# Fitting a nanobody to a GNAT acetyltransferase

The nanobody studied here covers a surface of helices, strands and loops on a GNAT-family acetyltransferase from Lactobacillaceae, where aromatic and aliphatic side chains lie among polar groups. All structures and outcomes described here are computed, and none is an experimental measurement.

Target sequence: MTKSITIRPCRKSENFSEISKLYLKTWKSAYKNLLPQNLLTQLNEHTWSPQKRWQNTLIAENDLKIIGVCSFGPSRSDMFSNYGEVYSIYIDPENQHIGAGSQLLKQALNDLRQHGYHSVFLWVLYNNMPAICFYKK

Starting nanobody: QVKLEESGGGLVQAGGSLRLSCAASGRTSSILSMGWFRQTPGKERELVAAIYLSSGRTHYADSVKGRFTISRDNAKSTVYLQMNSLKPEDTAVYYCAARHFSEERFYWGPGTQVTVSS

The predicted pose of the binder on its target:
Amino acid sequence: MTKSITIRPCRKSENFSEISKLYLKTWKSAYKNLLPQNLLTQLNEHTWSPQKRWQNTLIAENDLKIIGVCSFGPSRSDMFSNYGEVYSIYIDPENQHIGAGSQLLKQALNDLRQHGYHSVFLWVLYNNMPAICFYKK
Amino acid sequence: QVKLEESGGGLVQAGGSLRLSCAASGRTSSILSMGWFRQTPGKERELVAAIYLSSGRTHYADSVKGRFTISRDNAKSTVYLQMNSLKPEDTAVYYCAARHFSEERFYWGPGTQVTVSS
């Protein structure tokens, strides 16, 4: 089966329960060996509020299933006050080998540039550690 | 809100040691990890070391492995960076950073200057 990824804007009436489940699944997978089990068991679908960010969110779909989500907007850091920021990219752990993350990032950077943000930063886990990446045009 | 404040920077001769401290205040119970980034003029900020507060797992940039040690004191909401065998290349402003797990963001300290003279 050839997997085809569609990148699209989030809708106001999006299935936010599916997005919250994606957040939960990706967090538990990413932090499984980095956080104590008692903290991981406290995470649930209500830990995050993706519906509050719908206007600044991109969805990656495969076969009408949401497999990734990217949120972005103005920088939330005073040190980078004129920058755009990619707040998060979450990819379903079972769908991480088909390029959804890079496609989401590419479109988020393009959308930020169209809104006047020519410098953008992103937080990533690299070797299980936070890192910062910069993009400039 | 989380507020971070670094201390312990200064001038030291090559081969010497410094210990940086970063104290967190405010909503510190939700901090996932803390760490140190450094920046020289005209260059982008780079990770030096980080620690996950609940597990104690650590990570180091390759350039500082074996010379720097990050540690934590959760009771004081404080992390430390012990910097040994300092080189002139370690000269930078060192910024403490904290990752809040549910807000999906980082908080930064104002930075502390470390200068290593040859």

Residues are numbered sequentially along each chain, not by an antibody scheme. Each step makes substitutions in the incumbent, the best design so far, and is judged against it.

## 1. E104W+F106L

In the binder's CDR3 loop, E104 forms a salt bridge with target R53, hydrogen-bonds to R76 and Y90, and lies against W48 and Y90. Binder F106 touches target W123. With E104W+F106L applied, predicted binding is greatly reduced, and the starting design stays.

The variant cannot be placed reliably on the target. Loss of the charge pair is a plausible cause, but either substitution could contribute.

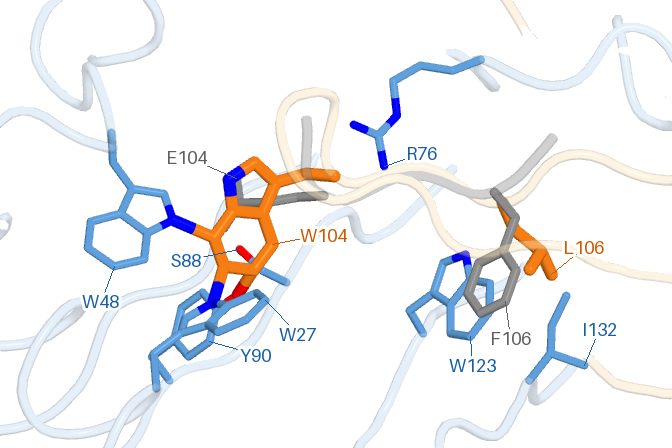
E104W+F106L near target W48, R76, Y90 and W123, with old side chains gray, new ones orange and target residues blue. Each close-up shows one of several predicted models, with close polar atoms joined by dashes; only those that persist from model to model count as bonds in the text.

## 2. F101M

F101, in CDR3, rests against target W27 and L43. If the binder undergoes F101M, the complex is expected to form more readily, and this variant becomes the incumbent.

Methionine keeps both partners. Elsewhere, binder L47 and S55 reach target P130 and P36, respectively, while binder R99 loses its hydrogen bond to target Y31. A flexible nonpolar chain may fit this patch more comfortably than a rigid ring.

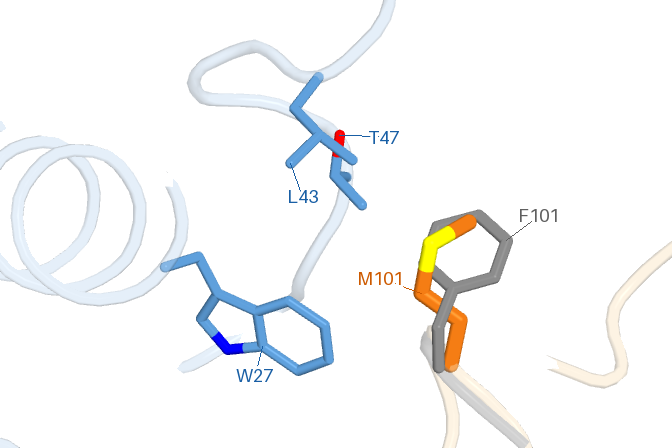
F101M beside target W27, L43 and T47.

## 3. R105L

R105, in CDR3, lies along target R76 and hydrogen-bonds to its backbone. Upon R105L, the modelled complex forms less readily, so arginine stays.

Leucine still touches R76, but its side chain cannot donate a hydrogen bond. That missing bond probably explains the decline.

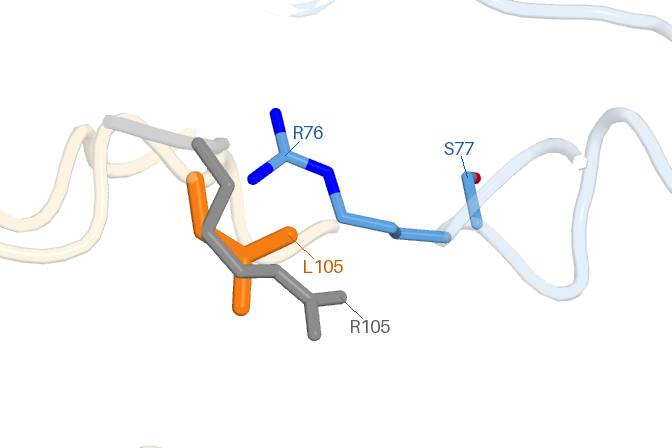
R105L beside target R76 and S77.

## 4. S55N+R105L

S55, in CDR2, hydrogen-bonds to the backbone of target L34 and touches P36, while binder R105 engages target R76. With S55N+R105L applied, computed binding is sharply reduced, and the pair is discarded.

No dependable bound arrangement emerges. The decline exceeds that of R105L alone, suggesting that the larger asparagine fits poorly where serine meets the target backbone.

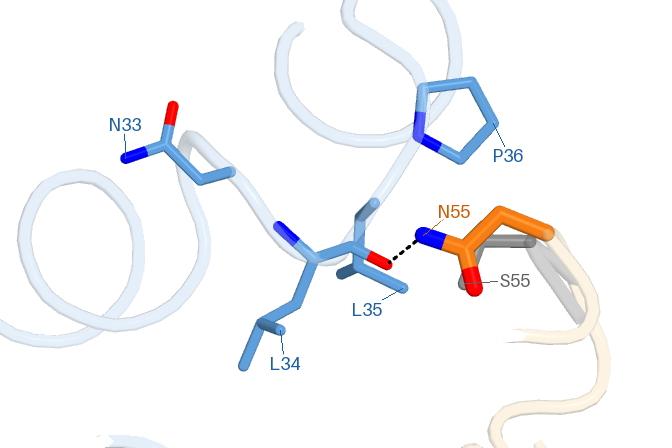
S55N beside target N33, L34, L35 and P36.

## 5. S102V+F106M

Within CDR3, S102 grazes target T47 and W48, and F106 contacts target W123. If the binder undergoes S102V+F106M, the complex is predicted to form more readily. Both substitutions enter the incumbent.

The new side chains keep the same partners, while binder M101 gains a backbone hydrogen bond to target W48 and binder A50 leaves target P130. Valine's branching restricts the backbone and may favor a useful loop shape, although neither substitution can be credited separately.

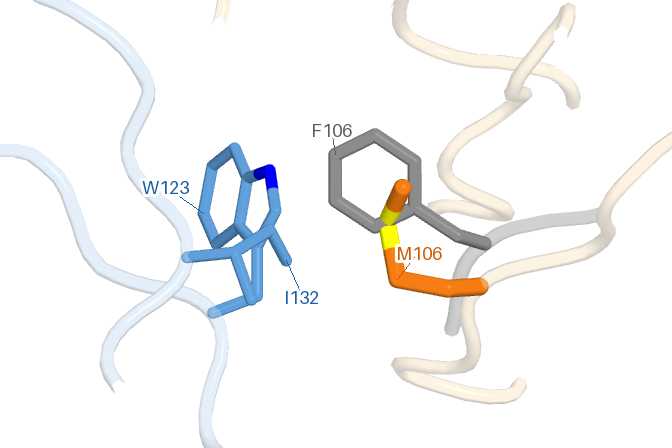
F106M beside target W123 and I132.

## 6. M101F

Binder M101 now touches target W27 and L43 and bonds through its backbone to W48. Upon M101F, the modelled complex forms far less readily, and methionine stays.

Phenylalanine keeps W27, trades L43 for L39 and loses the hydrogen bond. Binder L32 and Y52 also part from target W27 and Y31, respectively. Together with step 2, this suggests that the ring seats poorly here.

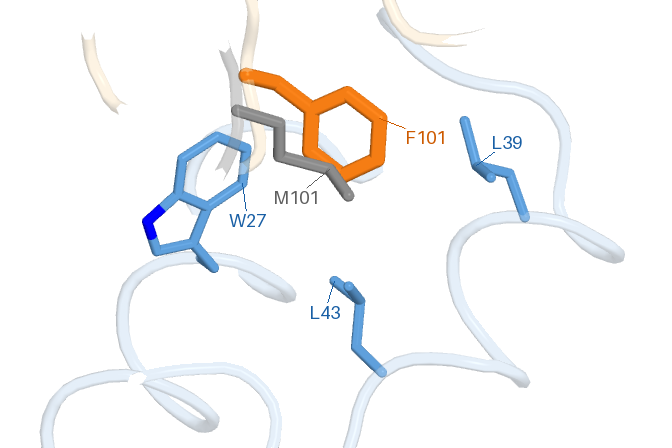
M101F beside target W27, L39 and L43.

## 7. R99F+M106F

In CDR3, R99 hydrogen-bonds to the backbone of target Y87, and both R99 and M106 touch target W123. With R99F+M106F applied, predicted binding is enhanced, and both substitutions are carried forward.

F99 gives up the hydrogen bond and contacts target W123 and P130, while F106 spans W123, P130, A131 and I132. Binder Y52 also gains target M129 and a hydrogen bond to the N128 backbone. The paired rings probably suit this nonpolar patch, though their contributions are not separated.

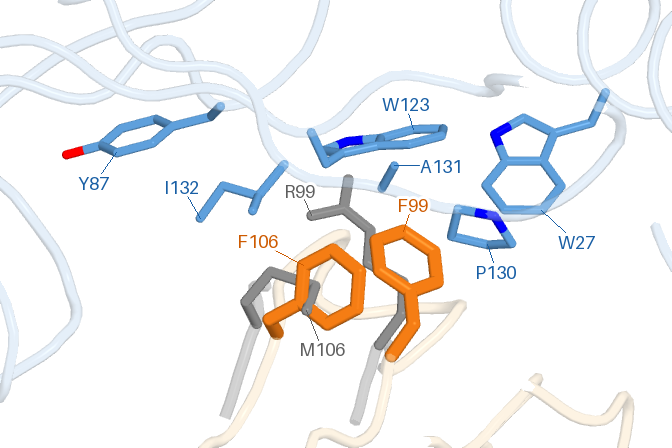
R99F+M106F near target Y87, W123, P130, A131 and I132.

## 8. Y52A

Y52, in CDR2, nestles among target Y31, L35, N128, M129 and P130 and hydrogen-bonds to the N128 backbone. If the binder undergoes Y52A, the complex is expected to form far less readily. The incumbent stands.

Alanine makes no lasting contact, and nearby binder S55 and R57 lose target P36 and L34, respectively. A methyl group seems too small to replace a ring that bridges separate stretches of the target.

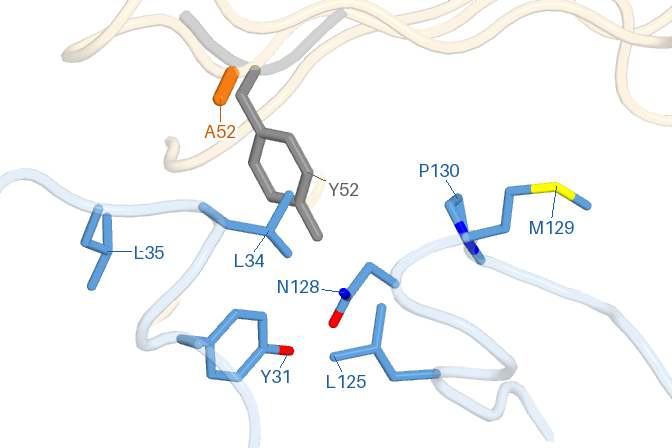
Y52A among target Y31, L35, N128, M129 and P130.

## 9. S54V+F99E

S54, in CDR2, touches target P36, and binder F99 covers target W123 and P130. Upon S54V+F99E, the computed complex forms much less readily, and neither substitution is kept.

V54 retains P36, whereas E99 leaves both partners and hydrogen-bonds to target Y31. Placing a charge against nonpolar surface is the likelier cost, although valine may share responsibility.

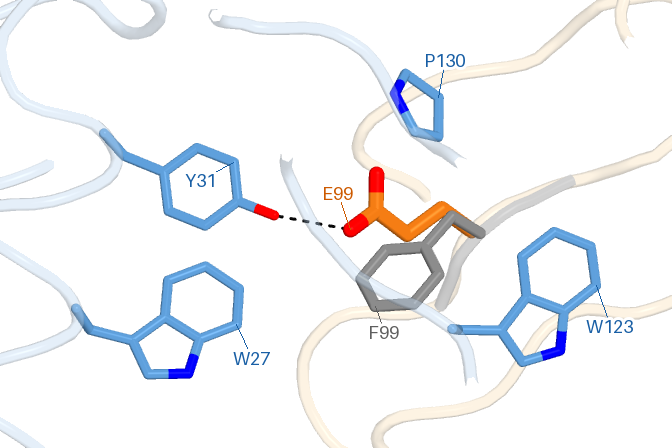
F99E near target W27, Y31, W123 and P130.

## 10. R57L+F106Y

R57, in CDR2, leans on target L34, while binder F106 meets target W123 and P130 through I132. With R57L+F106Y applied, predicted binding is reduced, leaving the incumbent unchanged.

L57 keeps L34, but Y106 retains only W123. The added hydroxyl may be awkward to bury in this patch, though the effect of losing arginine remains unknown.

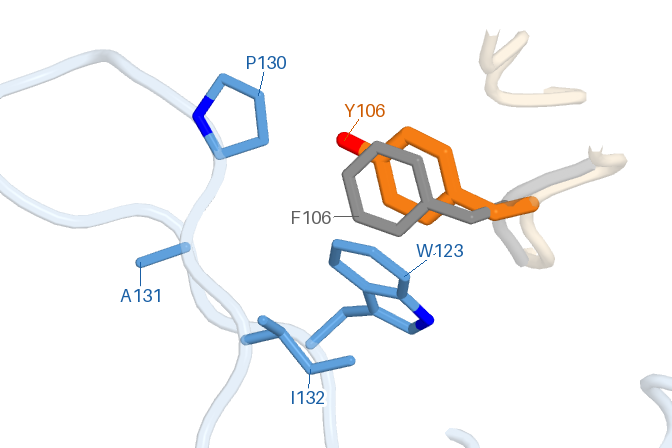
F106Y beside target W123, P130, A131 and I132.

## 11. S54Y+F106Y

Binder S54 sits against target P36, and binder F106 again starts on the patch around target W123. If the binder undergoes S54Y+F106Y, the complex is predicted to form far less readily, so the pair is dropped.

Y54 adds target L39, but Y106 loses A131 and I132, and binder Y52 loses target Y31, L35 and N128. The larger decline than in step 10 hints that bulk at position 54 displaces CDR2.

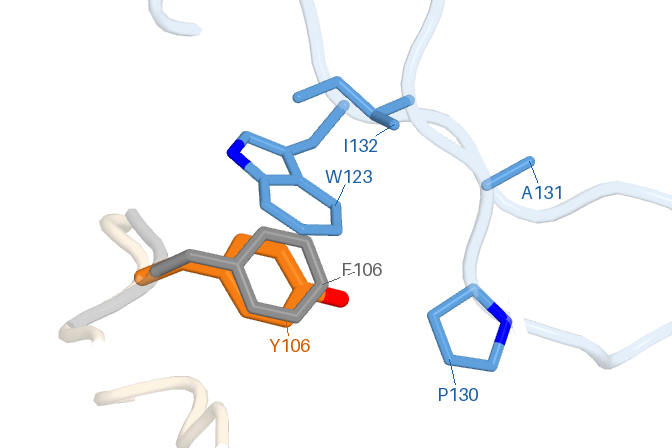
F106Y with target W123 and the stretch from P130 to I132.

## 12. R105K+F106D

Binder R105 bonds to the backbone of target R76, and neighboring F106 covers nonpolar target surface. Upon R105K+F106D, the modelled complex forms much less readily, and the incumbent remains.

Lysine preserves arginine's contacts. Aspartate still touches target W123, but loses P130 through I132 and lies near the negatively charged E85. Repulsion and lost packing are therefore the likely causes.

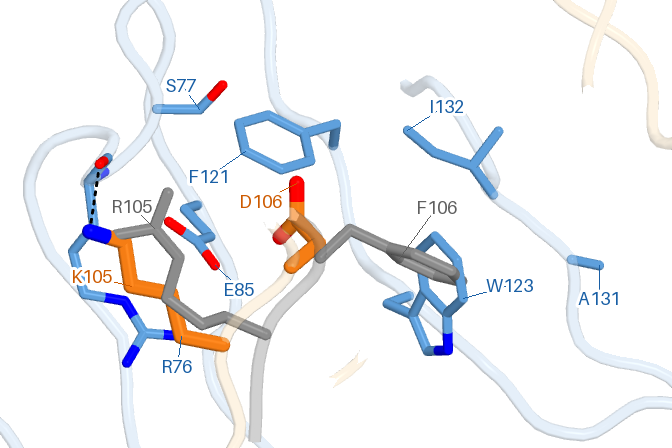
R105K+F106D near target R76, E85, W123 and I132.

## 13. Y52F+V102W

Binder Y52 bridges target Y31 and L35 to the N128 region, where it makes a hydrogen bond. Binder V102 only brushes target T47 and W48. With Y52F+V102W applied, binding is expected to be reduced, and neither is adopted.

F52 stays against N128 through P130, but loses the hydrogen bond and exchanges Y31 and L35 for L34. W102 reaches target W27, L39 and L43, while binder L32 loses W27. Either the missing hydroxyl or crowding by tryptophan could outweigh the added packing.

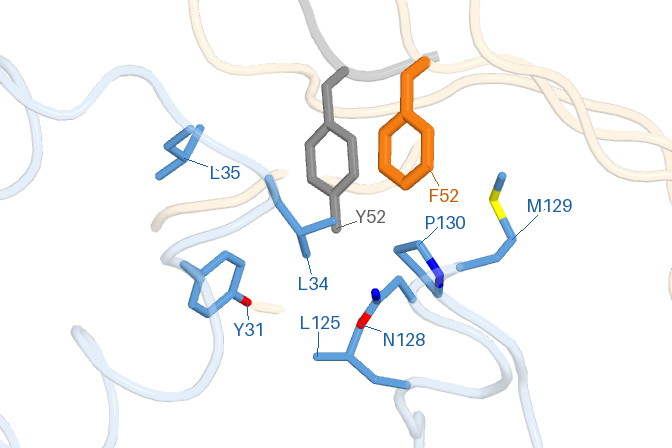
Y52F among target Y31, L34, L35, N128, M129 and P130.

## 14. L32I+E104V

L32, in CDR1, contacts target W27, Y31 and L35. Binder E104 pairs with target R53, hydrogen-bonds to S88 and R76, and touches W48 and Y90. If the binder undergoes L32I+E104V, the complex is predicted to form less readily. The incumbent is retained.

I32 loses W27. V104 meets target W27, W48 and W123 and keeps its backbone bond to R76, but forfeits R53, S88 and Y90. Nonpolar contact apparently fails to repay these losses, though isoleucine's shape may also matter.

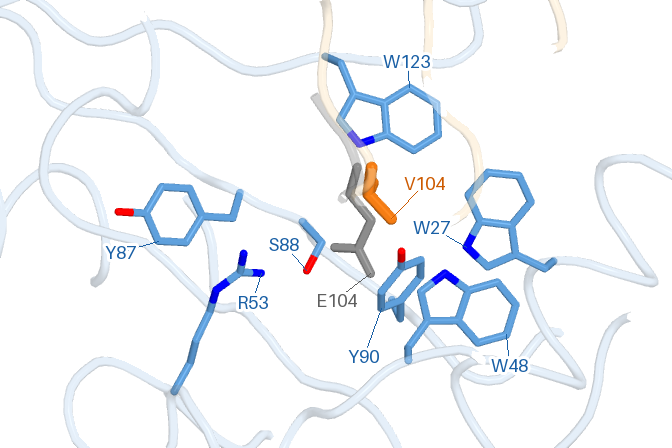
E104V near target W27, W48, R53, S88, Y90 and W123.

## 15. V102F

Binder V102 makes only glancing contact with target T47 and W48. Upon V102F, the computed complex forms less readily, so valine stays.

The ring settles against target L43 and T47, but binder L32, Y52 and S55 lose target W27, Y31 and P36, respectively. As in step 13, a large residue here seems to gain local contact at the expense of the other loops.

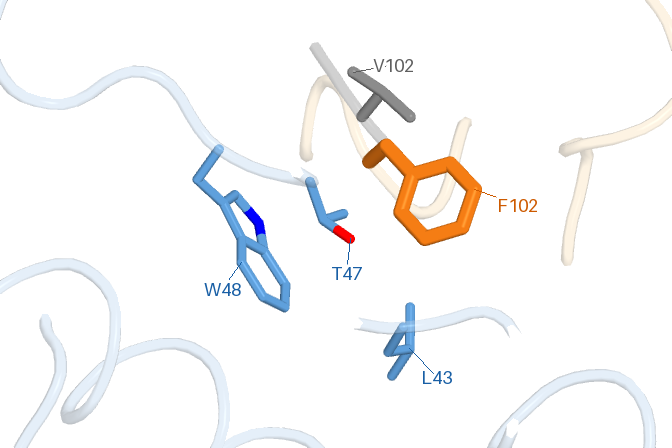
V102F beside target L43, T47 and W48.

## What this target wants from a binder

The best design is the incumbent from step 7, carrying R99F+F101M+S102V, with position 106 back at phenylalanine. Its predicted binding is far better than that of the starting nanobody, and its interface is modelled with confidence.

Final nanobody: QVKLEESGGGLVQAGGSLRLSCAASGRTSSILSMGWFRQTPGKERELVAAIYLSSGRTHYADSVKGRFTISRDNAKSTVYLQMNSLKPEDTAVYYCAAFHMVEERFYWGPGTQVTVSS

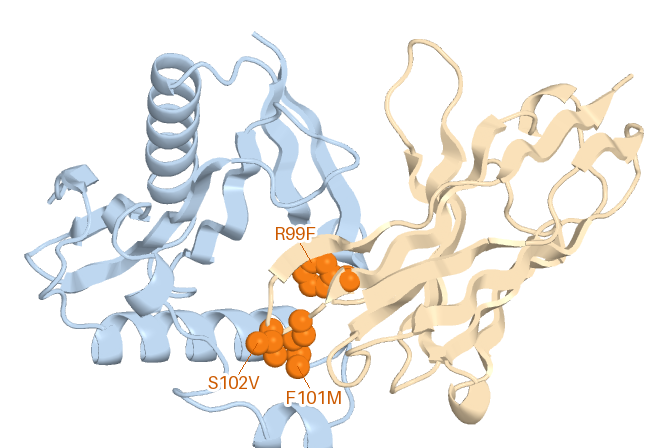
The whole final complex, with the target pale blue, the binder pale orange and side chains that differ from the start as orange spheres.

The predictions favor a CDR3 with well-fitted nonpolar side chains: flexible methionine at 101 against target W27 and L43, compact valine at 102, and phenylalanines at 99 and 106 over target W123 and P130. They also favor polar anchors: glutamate at 104 opposite target R53, a hydrogen-bond donor such as arginine at 105 for the target R76 backbone, and tyrosine at 52 between target Y31 and N128. Single substitutions support the choices at 52, 101 and 105 and the size limit at 102, while the rest are inferred from pairs.

The predictions disfavor rings at binder positions 101 and 102, a small residue at 52 and the loss of the donor at 105. Less certainly, they disfavor acids at 99 or 106, a hydroxyl on the ring at 106, nonpolar replacements at 104 and extra bulk at 54 or 55, where the binder already meets the target loop around P36.